# Binding a DUF5753 domain-containing protein with a nanobody

The target is a DUF5753 domain-containing protein from Bacteroidota: MAASDAVLEIPVTYRGEELVFPAQVLMTGYTHKIQVDIDGQFIMFEPDEERNYRAVLDQAQLEKGARIDIELLQAIARVLESVVK

The starting binder is a nanobody, numbered sequentially rather than by an antibody scheme: DVQLVESGGGLVQPGGSLRLSCAASGFTFSSYAMSWFRQAPGKEREFIGAIGWSGNVTFYAVSEKGRFTISRDNSKNTLYLQMNSLRPEDTAVYYCAAVRSLFIETRVESFDYWGQGTLVTVSS

Backbone model:
Amino acid sequence: MAASDAVLEIPVTYRGEELVFPAQVLMTGYTHKIQVDIDGQFIMFEPDEERNYRAVLDQAQLEKGARIDIELLQAIARVLESVVK
Amino acid sequence: DVQLVESGGGLVQPGGSLRLSCAASGFTFSSYAMSWFRQAPGKEREFIGAIGWSGNVTFYAVSEKGRFTISRDNSKNTLYLQMNSLRPEDTAVYYCAAVRSLFIETRVESFDYWGQGTLVTVSS
């Protein structure tokens, strides 16, 4: 029933540990976005014109102040870009 | 002495584009994450986006939804902000800021260094 939903898990190797982050593909109008749950912080990844993913912080995250390791986000983005291939 | 100097501001028509630069000196630019903020008259300084020290990771406030692109050139110690599809509500003083952190920083008080700002006016 929900098997057609674009739900995925993002496996990431970070500092020698294997981590898995839940993610969801969201079709928003003309484009798609990948929302990744990083320990309760929802970060939206959107493709840019150069086929890289850019991270976007929603209003609620901005008001709380996001705190996400830069190296971890880079690792997540690399996995997302490899899946598009 | 540490300096961040923004340039490229000016008057532009709605729908236009503008590229801002932030020239850095006095510190090891490639060791710092960089961010752009802006402050419209009567409003608090607001986060626009950030870029990691190598330039491979960028972050944006949702309100900018694809109109802005942050980049950096570590060989020139320069941070850039490309702004497209400008609107009157983009009128503000734009600031670059630097922080040495392993984390994305979005709060003003977290940044080590600030520029003096460059004014962007979007008006017909």

All structures and binding effects here are predicted by computation, and none is measured.

## The CDR2 loop

Would you expect asparagine 56 to leucine, together with valine 57 to alanine, to help this binder engage the target? Asn56 only grazes target Gln74, while Val57 rests against target Leu73 and Gln74.

Prediction: Yes, it should help. Both new residues pack against Gln74, although position 57 gives up Leu73. Closer packing by leucine may outweigh that loss, but neither mutation can take the credit alone. This mutant becomes the template, the best design so far, on which further mutations are made.

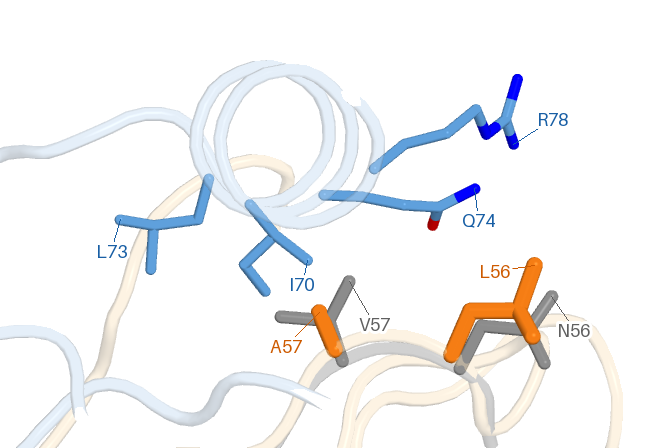
Asparagine 56 to leucine and valine 57 to alanine, with old side chains gray, new ones orange, and target Ile70, Leu73, Gln74 and Arg78 blue. In every panel, a dashed line is a polar contact in that particular model; some don't hold up in repeat predictions, and the text doesn't count them.

## The CDR3 loop

In the template, Ser101 brushes target Ile70, Glu105 has no stable partner, and Thr106 lies against target Leu62 and hydrogen-bonds to its backbone. Is combining serine 101 to glycine, glutamate 105 to threonine and threonine 106 to serine beneficial, detrimental or neutral?

Prediction: Detrimental, and strongly so. The mutant cannot be placed reliably on the target. Glycine may loosen the loop and serine may weaken the packing on Leu62, but their effects cannot be separated. The template stays.

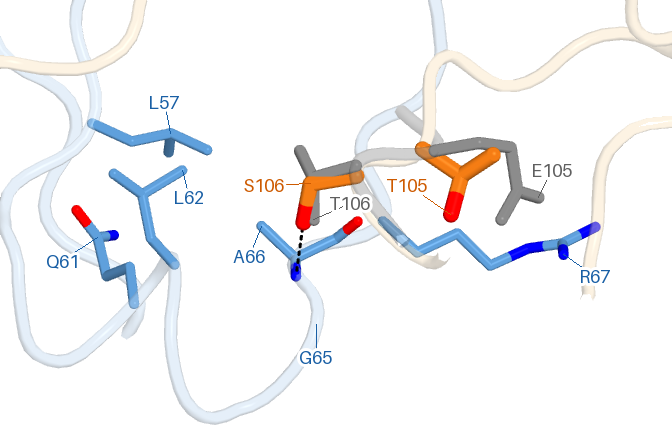
Threonine 106 to serine and glutamate 105 to threonine, near target Leu62 and Arg67.

What verdict describes the binding consequence of serine 101 to methionine alone, at a position that only skims target Ile70?

Prediction: Decline. The drop is large, no convincing bound arrangement emerges, and Ser101 is kept. So faint a contact does not explain the result; perhaps serine supports the loop's shape where a long side chain cannot fit.

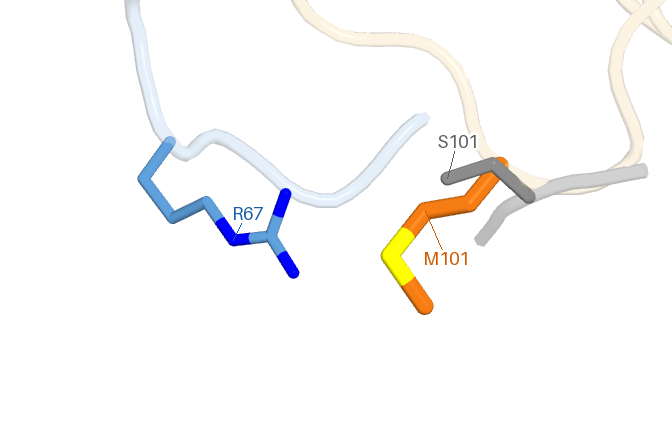
Serine 101 to methionine, laid onto the template's pose, with target Arg67.

Binder Leu102 makes a backbone-to-backbone hydrogen bond with target Ile70. Does the leucine 102 to arginine mutant gain or lose affinity compared with the template?

Prediction: It gains affinity. Arg102 keeps the backbone bond and adds a salt bridge to target Asp69 and a hydrogen bond to target Tyr14. These attractions apparently outweigh the nearby positive charge of target Arg15. The mutant becomes the template.

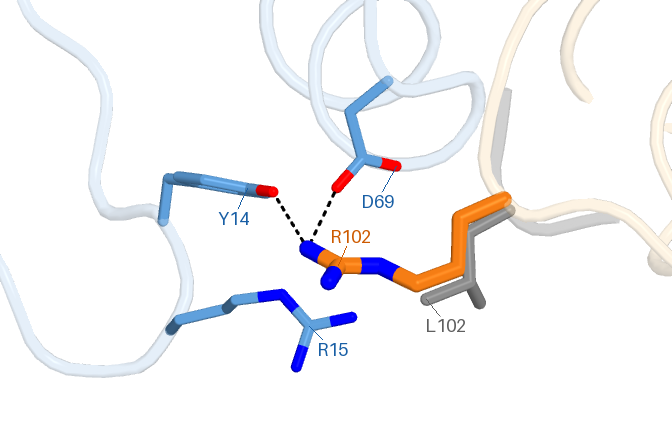
Leucine 102 to arginine, with target Tyr14, Arg15 and Asp69.

Beside Arg102 and its bridge to target Asp69, binder Phe103 lies along target Arg67, Ile68 and Asp69. Does arginine 102 to glycine with phenylalanine 103 to asparagine enhance binding?

Prediction: No, it greatly reduces binding. Gly102 holds only the backbone bond to target Ile70, and Asn103 makes mere glancing contacts. Losing the polar interactions and the packing together probably accounts for the fall. Neither mutation is kept.

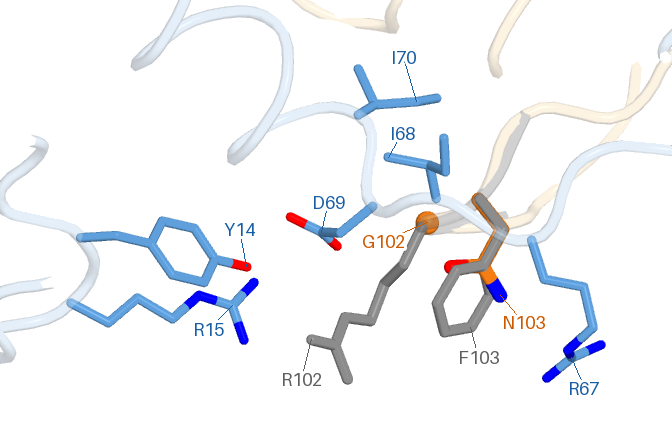
Arginine 102 to glycine and phenylalanine 103 to asparagine, with target Tyr14, Arg15 and Arg67 through Ile70.

## The strand pairing and its neighbouring loops

Binder Thr58 pairs its backbone with that of Ala55, in a target strand. Would you expect threonine 58 to isoleucine to help engagement?

Prediction: No, it should hinder engagement severely. The pairing survives, but binder Phe68 loses its backbone hydrogen bond to target Arg54. Threonine's hydroxyl may help organize this polar neighbourhood in a way that isoleucine cannot. Thr58 stays.

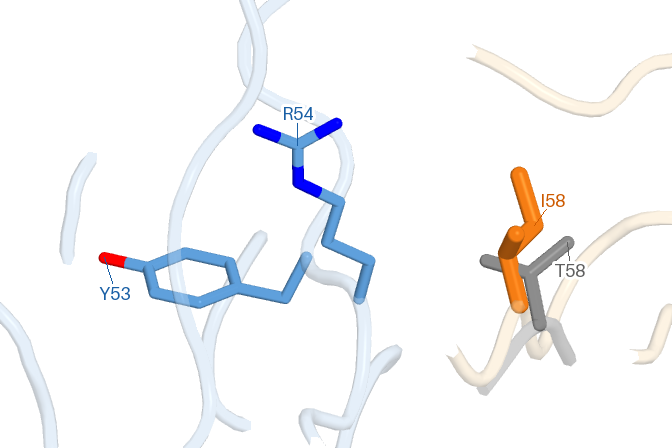
Threonine 58 to isoleucine, beside target Tyr53 and Arg54.

Binder Ala57 touches target Gln74, and binder Arg102 bonds with target Tyr14, Asp69 and Ile70. Which label fits alanine 57 to tryptophan with arginine 102 to glutamate: beneficial, detrimental or neutral?

Prediction: Detrimental, by a wide margin. No dependable model of the complex results. Glutamate could repel Asp69, and tryptophan could crowd the target helix that carries Gln74; either or both may be responsible. The template is unchanged.

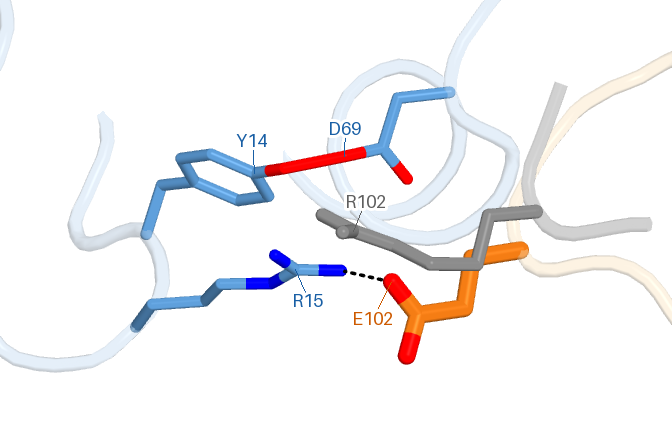
Arginine 102 to glutamate, with target Tyr14, Arg15 and Asp69.

Binder Trp53, in CDR2, leans on target Ile70 and Glu71. What does tryptophan 53 to serine mean for binding?

Prediction: Improvement. Yet Ser53 makes no lasting contact, and binder Ser54 loses a hydrogen bond to target Gln74. The contacts do not explain the gain, though removing a bulky ring might let the loops settle more comfortably. Ser53 joins the template.

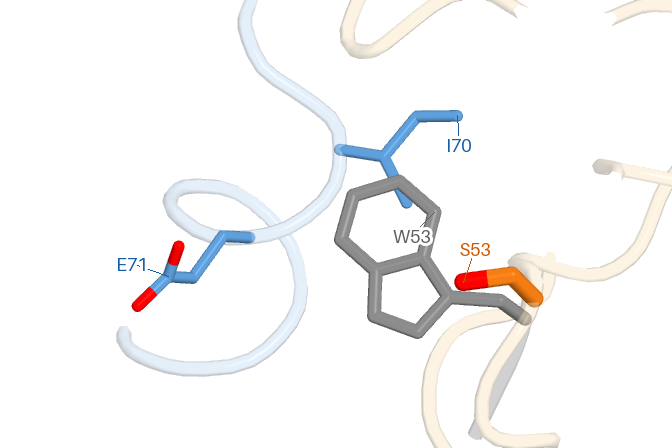
Tryptophan 53 to serine, with target Ile70 and Glu71.

Binder Val99, in CDR3, has no consistent contact with the target. Does the valine 99 to serine mutant gain or lose affinity?

Prediction: Neither; affinity is about the same. Ser99 also stays clear of the target, which probably explains the tolerance. Binder Ala61 picks up contact with target Leu62 without evident benefit, and the template keeps Val99.

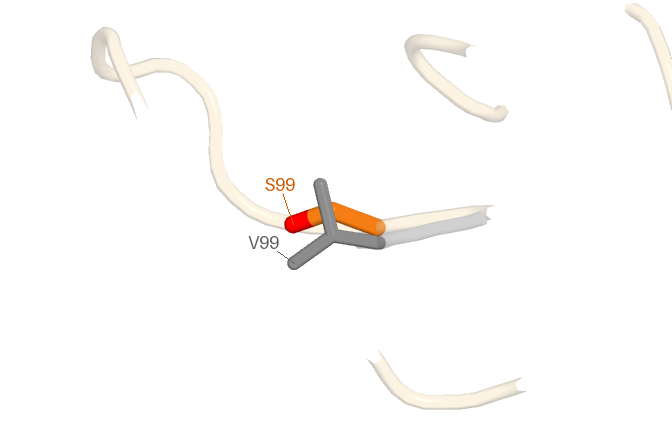
Valine 99 to serine, with no target residue close enough to draw.

In the template, Ala57 meets target Gln74, Phe59 meets target Ala55 and Ile70, and Phe103 covers target Arg67 through Asp69. Does combining alanine 57 to valine, phenylalanine 59 to tyrosine and phenylalanine 103 to glutamate enhance binding?

Prediction: Yes, it enhances binding. Val57 and Tyr59 both reach target Leu73 while keeping Gln74 and Ala55, respectively. Glu103 still packs against Arg67 and Ile68, despite the like charge of Asp69. Elsewhere, binder Glu64 gains a salt bridge to target Arg54 and binder Ala61 meets target Leu62, while binder Arg102 loses its bond to target Tyr14. The gain may reflect a better overall fit and cannot be assigned to one mutation. All three enter the template.

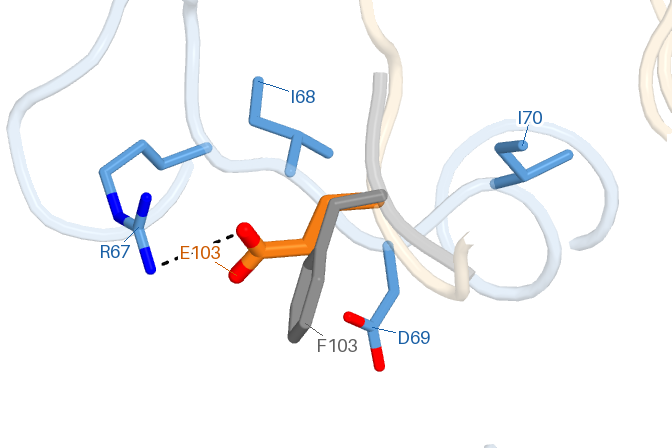
Phenylalanine 103 to glutamate, with target Arg67 through Ile70.

Would you expect threonine 58 to glutamate to help, at the binder residue whose backbone pairs with target Ala55?

Prediction: No, it should be a major hindrance. Although target Arg54 offers an opposite charge nearby, the binder finds no well-defined position. With isoleucine also disfavored, the site seems to need threonine's compact, uncharged polarity, and the template retains it.

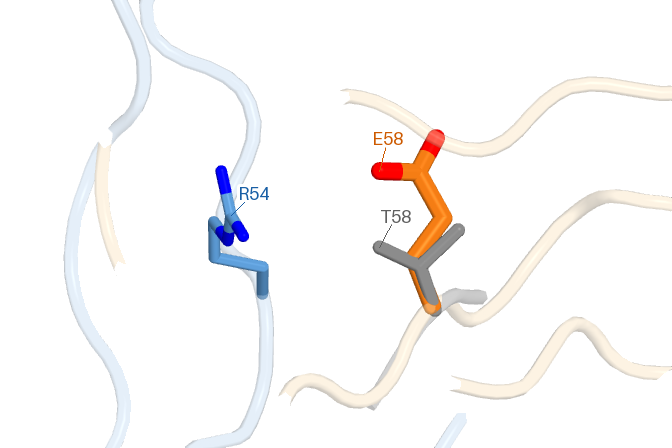
Threonine 58 to glutamate, laid onto the template's pose, with target Arg54.

## CDR3 and the target loop around Asp69

Binder Arg102 bridges to target Asp69, and binder Glu103 rests on target Arg67 and Ile68. Binder Ile104 nestles among target Leu57, Ala66 and Ile70, pairing its backbone with Ile68. Is arginine 102 to leucine with glutamate 103 to asparagine and isoleucine 104 to leucine beneficial, detrimental or neutral?

Prediction: Heavily detrimental. The complex is too uncertain for its contacts to be read. Lost charge, shorter reach and altered branching could each contribute, and the mutant is set aside.

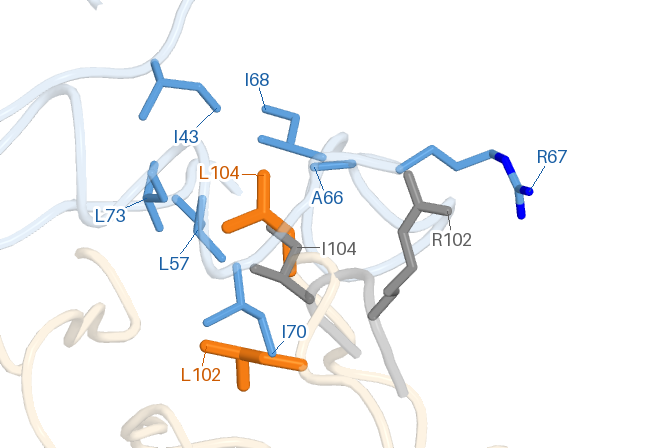
Isoleucine 104 to leucine and arginine 102 to leucine, laid onto the template's pose, with target Leu57, Ala66, Ile68 and Ile70.

Suppose binder Ile104 stays, and only the residues touching target Asp69, Arg67 and Ile68 at positions 102 and 103 change. What verdict describes arginine 102 to leucine with glutamate 103 to asparagine?

Prediction: Decline. It is again steep, so this pair is damaging even with Ile104 intact. Leu102 keeps only the backbone bond to target Ile70, Asn103 scarcely reaches the target, and binder Glu64 loses its bridge to target Arg54. A looser hold on the target loop is the likely cause. The template stands.

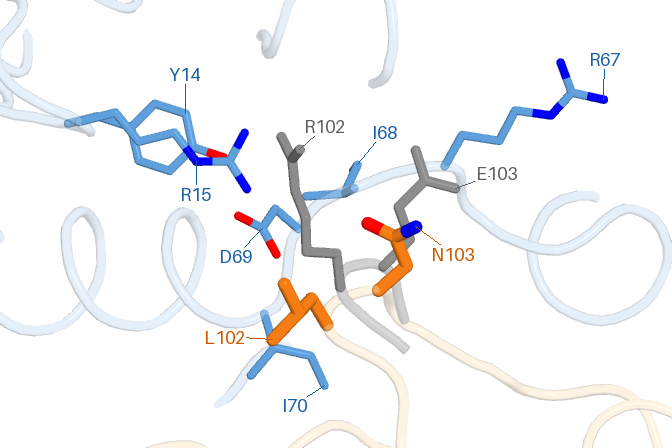
Arginine 102 to leucine and glutamate 103 to asparagine, with target Tyr14, Arg15 and Arg67 through Ile70.

Does the binder gain or lose affinity with arginine 102 to lysine, which replaces the salt-bridge partner of target Asp69?

Prediction: Neither; affinity is essentially conserved. Lys102 keeps the backbone bond to target Ile70 and remains near target Arg15, but the salt bridge is gone. A positive charge in this area may therefore matter more than that exact pairing. The template keeps arginine.

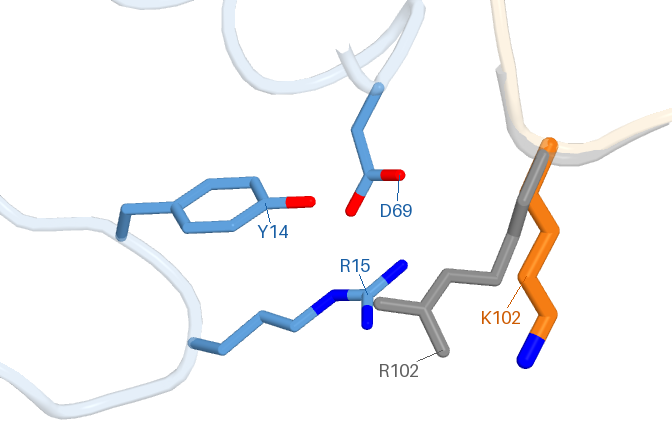
Arginine 102 to lysine, with target Tyr14, Arg15 and Asp69.

Binder Glu103 lies against target Arg67 and Ile68, close to the similarly charged target Asp69. Does glutamate 103 to serine enhance binding?

Prediction: No, it sharply reduces binding. Ser103 only grazes a different patch, target Asp39 and Gly40. Binder Arg102 loses its salt bridge and binder Tyr59 leaves target Leu73, suggesting that the binder shifts. Phenylalanine and glutamate seem long enough to pack along the target loop, whereas serine and asparagine seem too short. Glu103 stays.

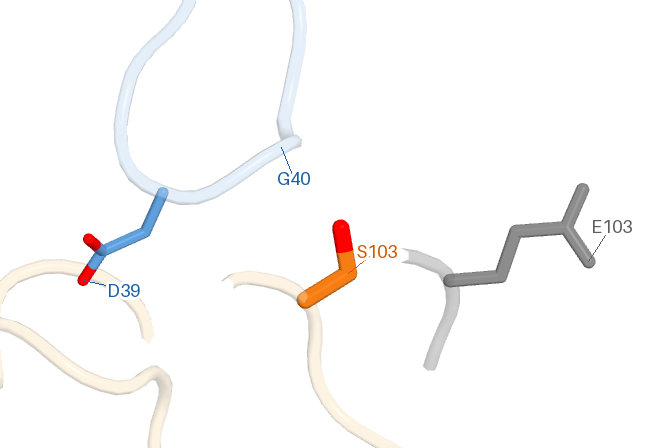
Glutamate 103 to serine, with the old binder laid onto the new pose beside target Asp39 and Gly40.

## The target helices and the loop between them

Binder Leu56 sits against Gln74 on a target helix. Would you expect leucine 56 to asparagine to help engagement?

Prediction: No, engagement seems unaffected. Asn56 packs against Gln74 too, so in this template the contact apparently does not require a hydrophobic side chain. Leu56 is retained.

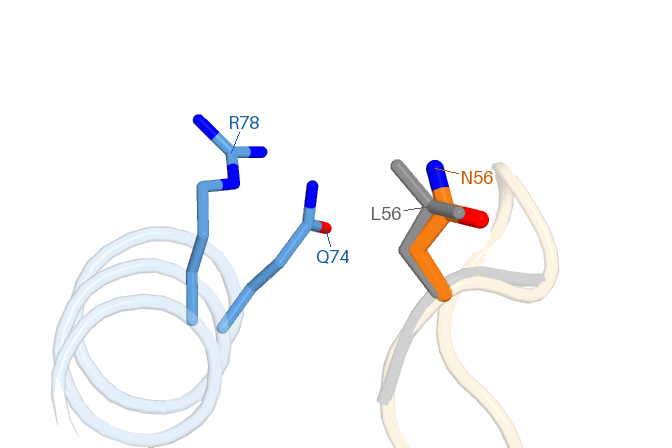
Leucine 56 to asparagine, with target Gln74 and Arg78.

Binder Thr106 touches target Leu62 and hydrogen-bonds to its backbone, while binder Arg107 leans on target Glu63. Would you label threonine 106 to isoleucine with arginine 107 to tyrosine beneficial, detrimental or neutral?

Prediction: Strongly detrimental, with no trustworthy placement of the binder. Isoleucine lacks threonine's hydroxyl, and tyrosine removes a positive charge beside Glu63. Either loss could matter, and neither mutation is carried forward.

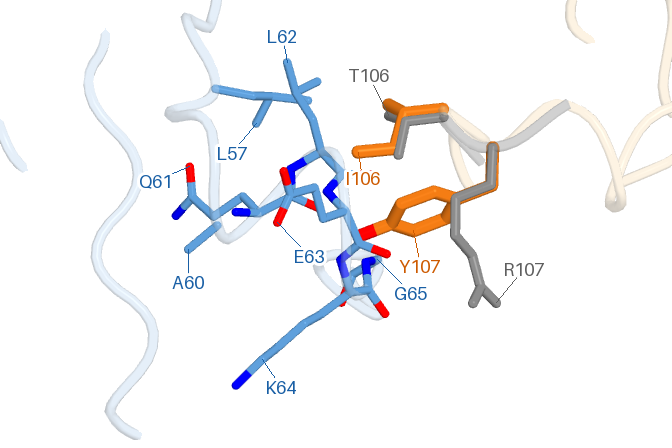
Threonine 106 to isoleucine and arginine 107 to tyrosine, laid onto the template's pose, with target Leu57 and Ala60 through Gly65.

Binder Arg102 holds target Asp69 by its side chain and target Ile70 by its backbone. What verdict describes the consequence of arginine 102 to phenylalanine?

Prediction: Decline. The backbone bond persists, but the bridge to Asp69 disappears, as does the one between binder Glu64 and target Arg54. This fits a preference for positive charge over hydrophobic bulk at position 102, and arginine stays.

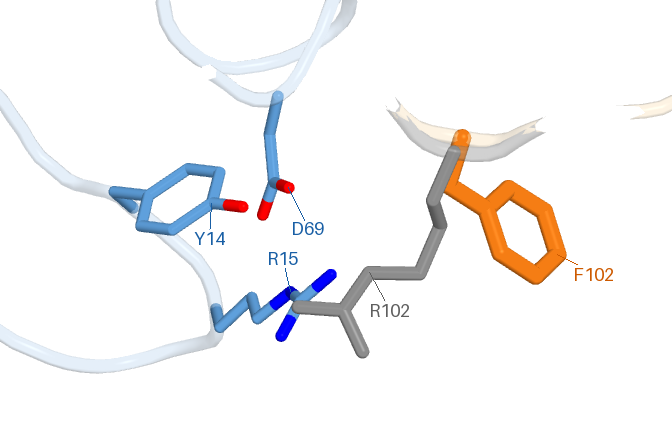
Arginine 102 to phenylalanine, with target Tyr14, Arg15 and Asp69.

## The whole interface

The best design overall differs from the start by Ser53, Leu56, Tyr59, Arg102 and Glu103. It is predicted to bind far better than the starting nanobody, and its interface is modelled with confidence.

Its sequence is: DVQLVESGGGLVQPGGSLRLSCAASGFTFSSYAMSWFRQAPGKEREFIGAIGSSGLVTYYAVSEKGRFTISRDNSKNTLYLQMNSLRPEDTAVYYCAAVRSREIETRVESFDYWGQGTLVTVSS

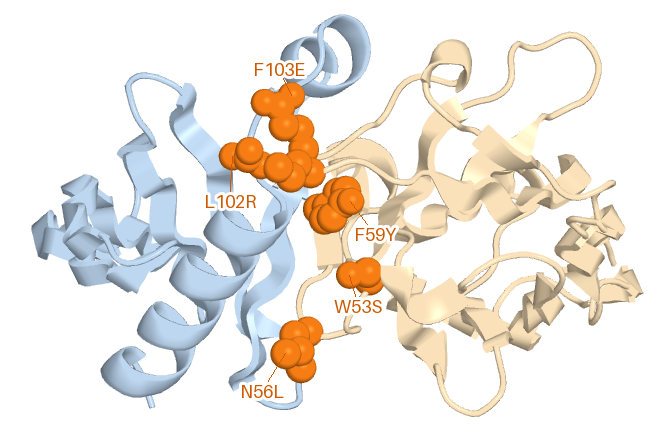
The final complex, with the target pale blue, the binder pale orange, and side chains that differ from the start as orange spheres.

What does this target want from a binder? The predictions favor backbone pairing along two stretches. Binder Thr58, Tyr60 and Val62 pair with the target strand at Ala55 and Leu57, while binder Arg102 and Ile104 pair with target Ile70 and Ile68. Hydrophobic packing surrounds these bonds: binder Val57 and Tyr59 cover target Leu73, Ile104 meets target Leu57, and binder Phe47, Ala61 and Thr106 gather around target Leu62. Binder Glu64 adds a salt bridge to target Arg54.

Among the binder's side chains, the predictions favor a positive charge at 102, enough length at 103 to lie along the target loop, threonine at 58, serine at 101, and serine over tryptophan at 53. Positions 56 and 99 tolerate the polar replacements tried. They disfavor larger residues at 58 or 101, short ones at 103, and loss of the positive charge at 102. Keeping binder Ile104 through Arg107 also looks prudent, although those residues change only in combined mutants, so their individual importance remains uncertain.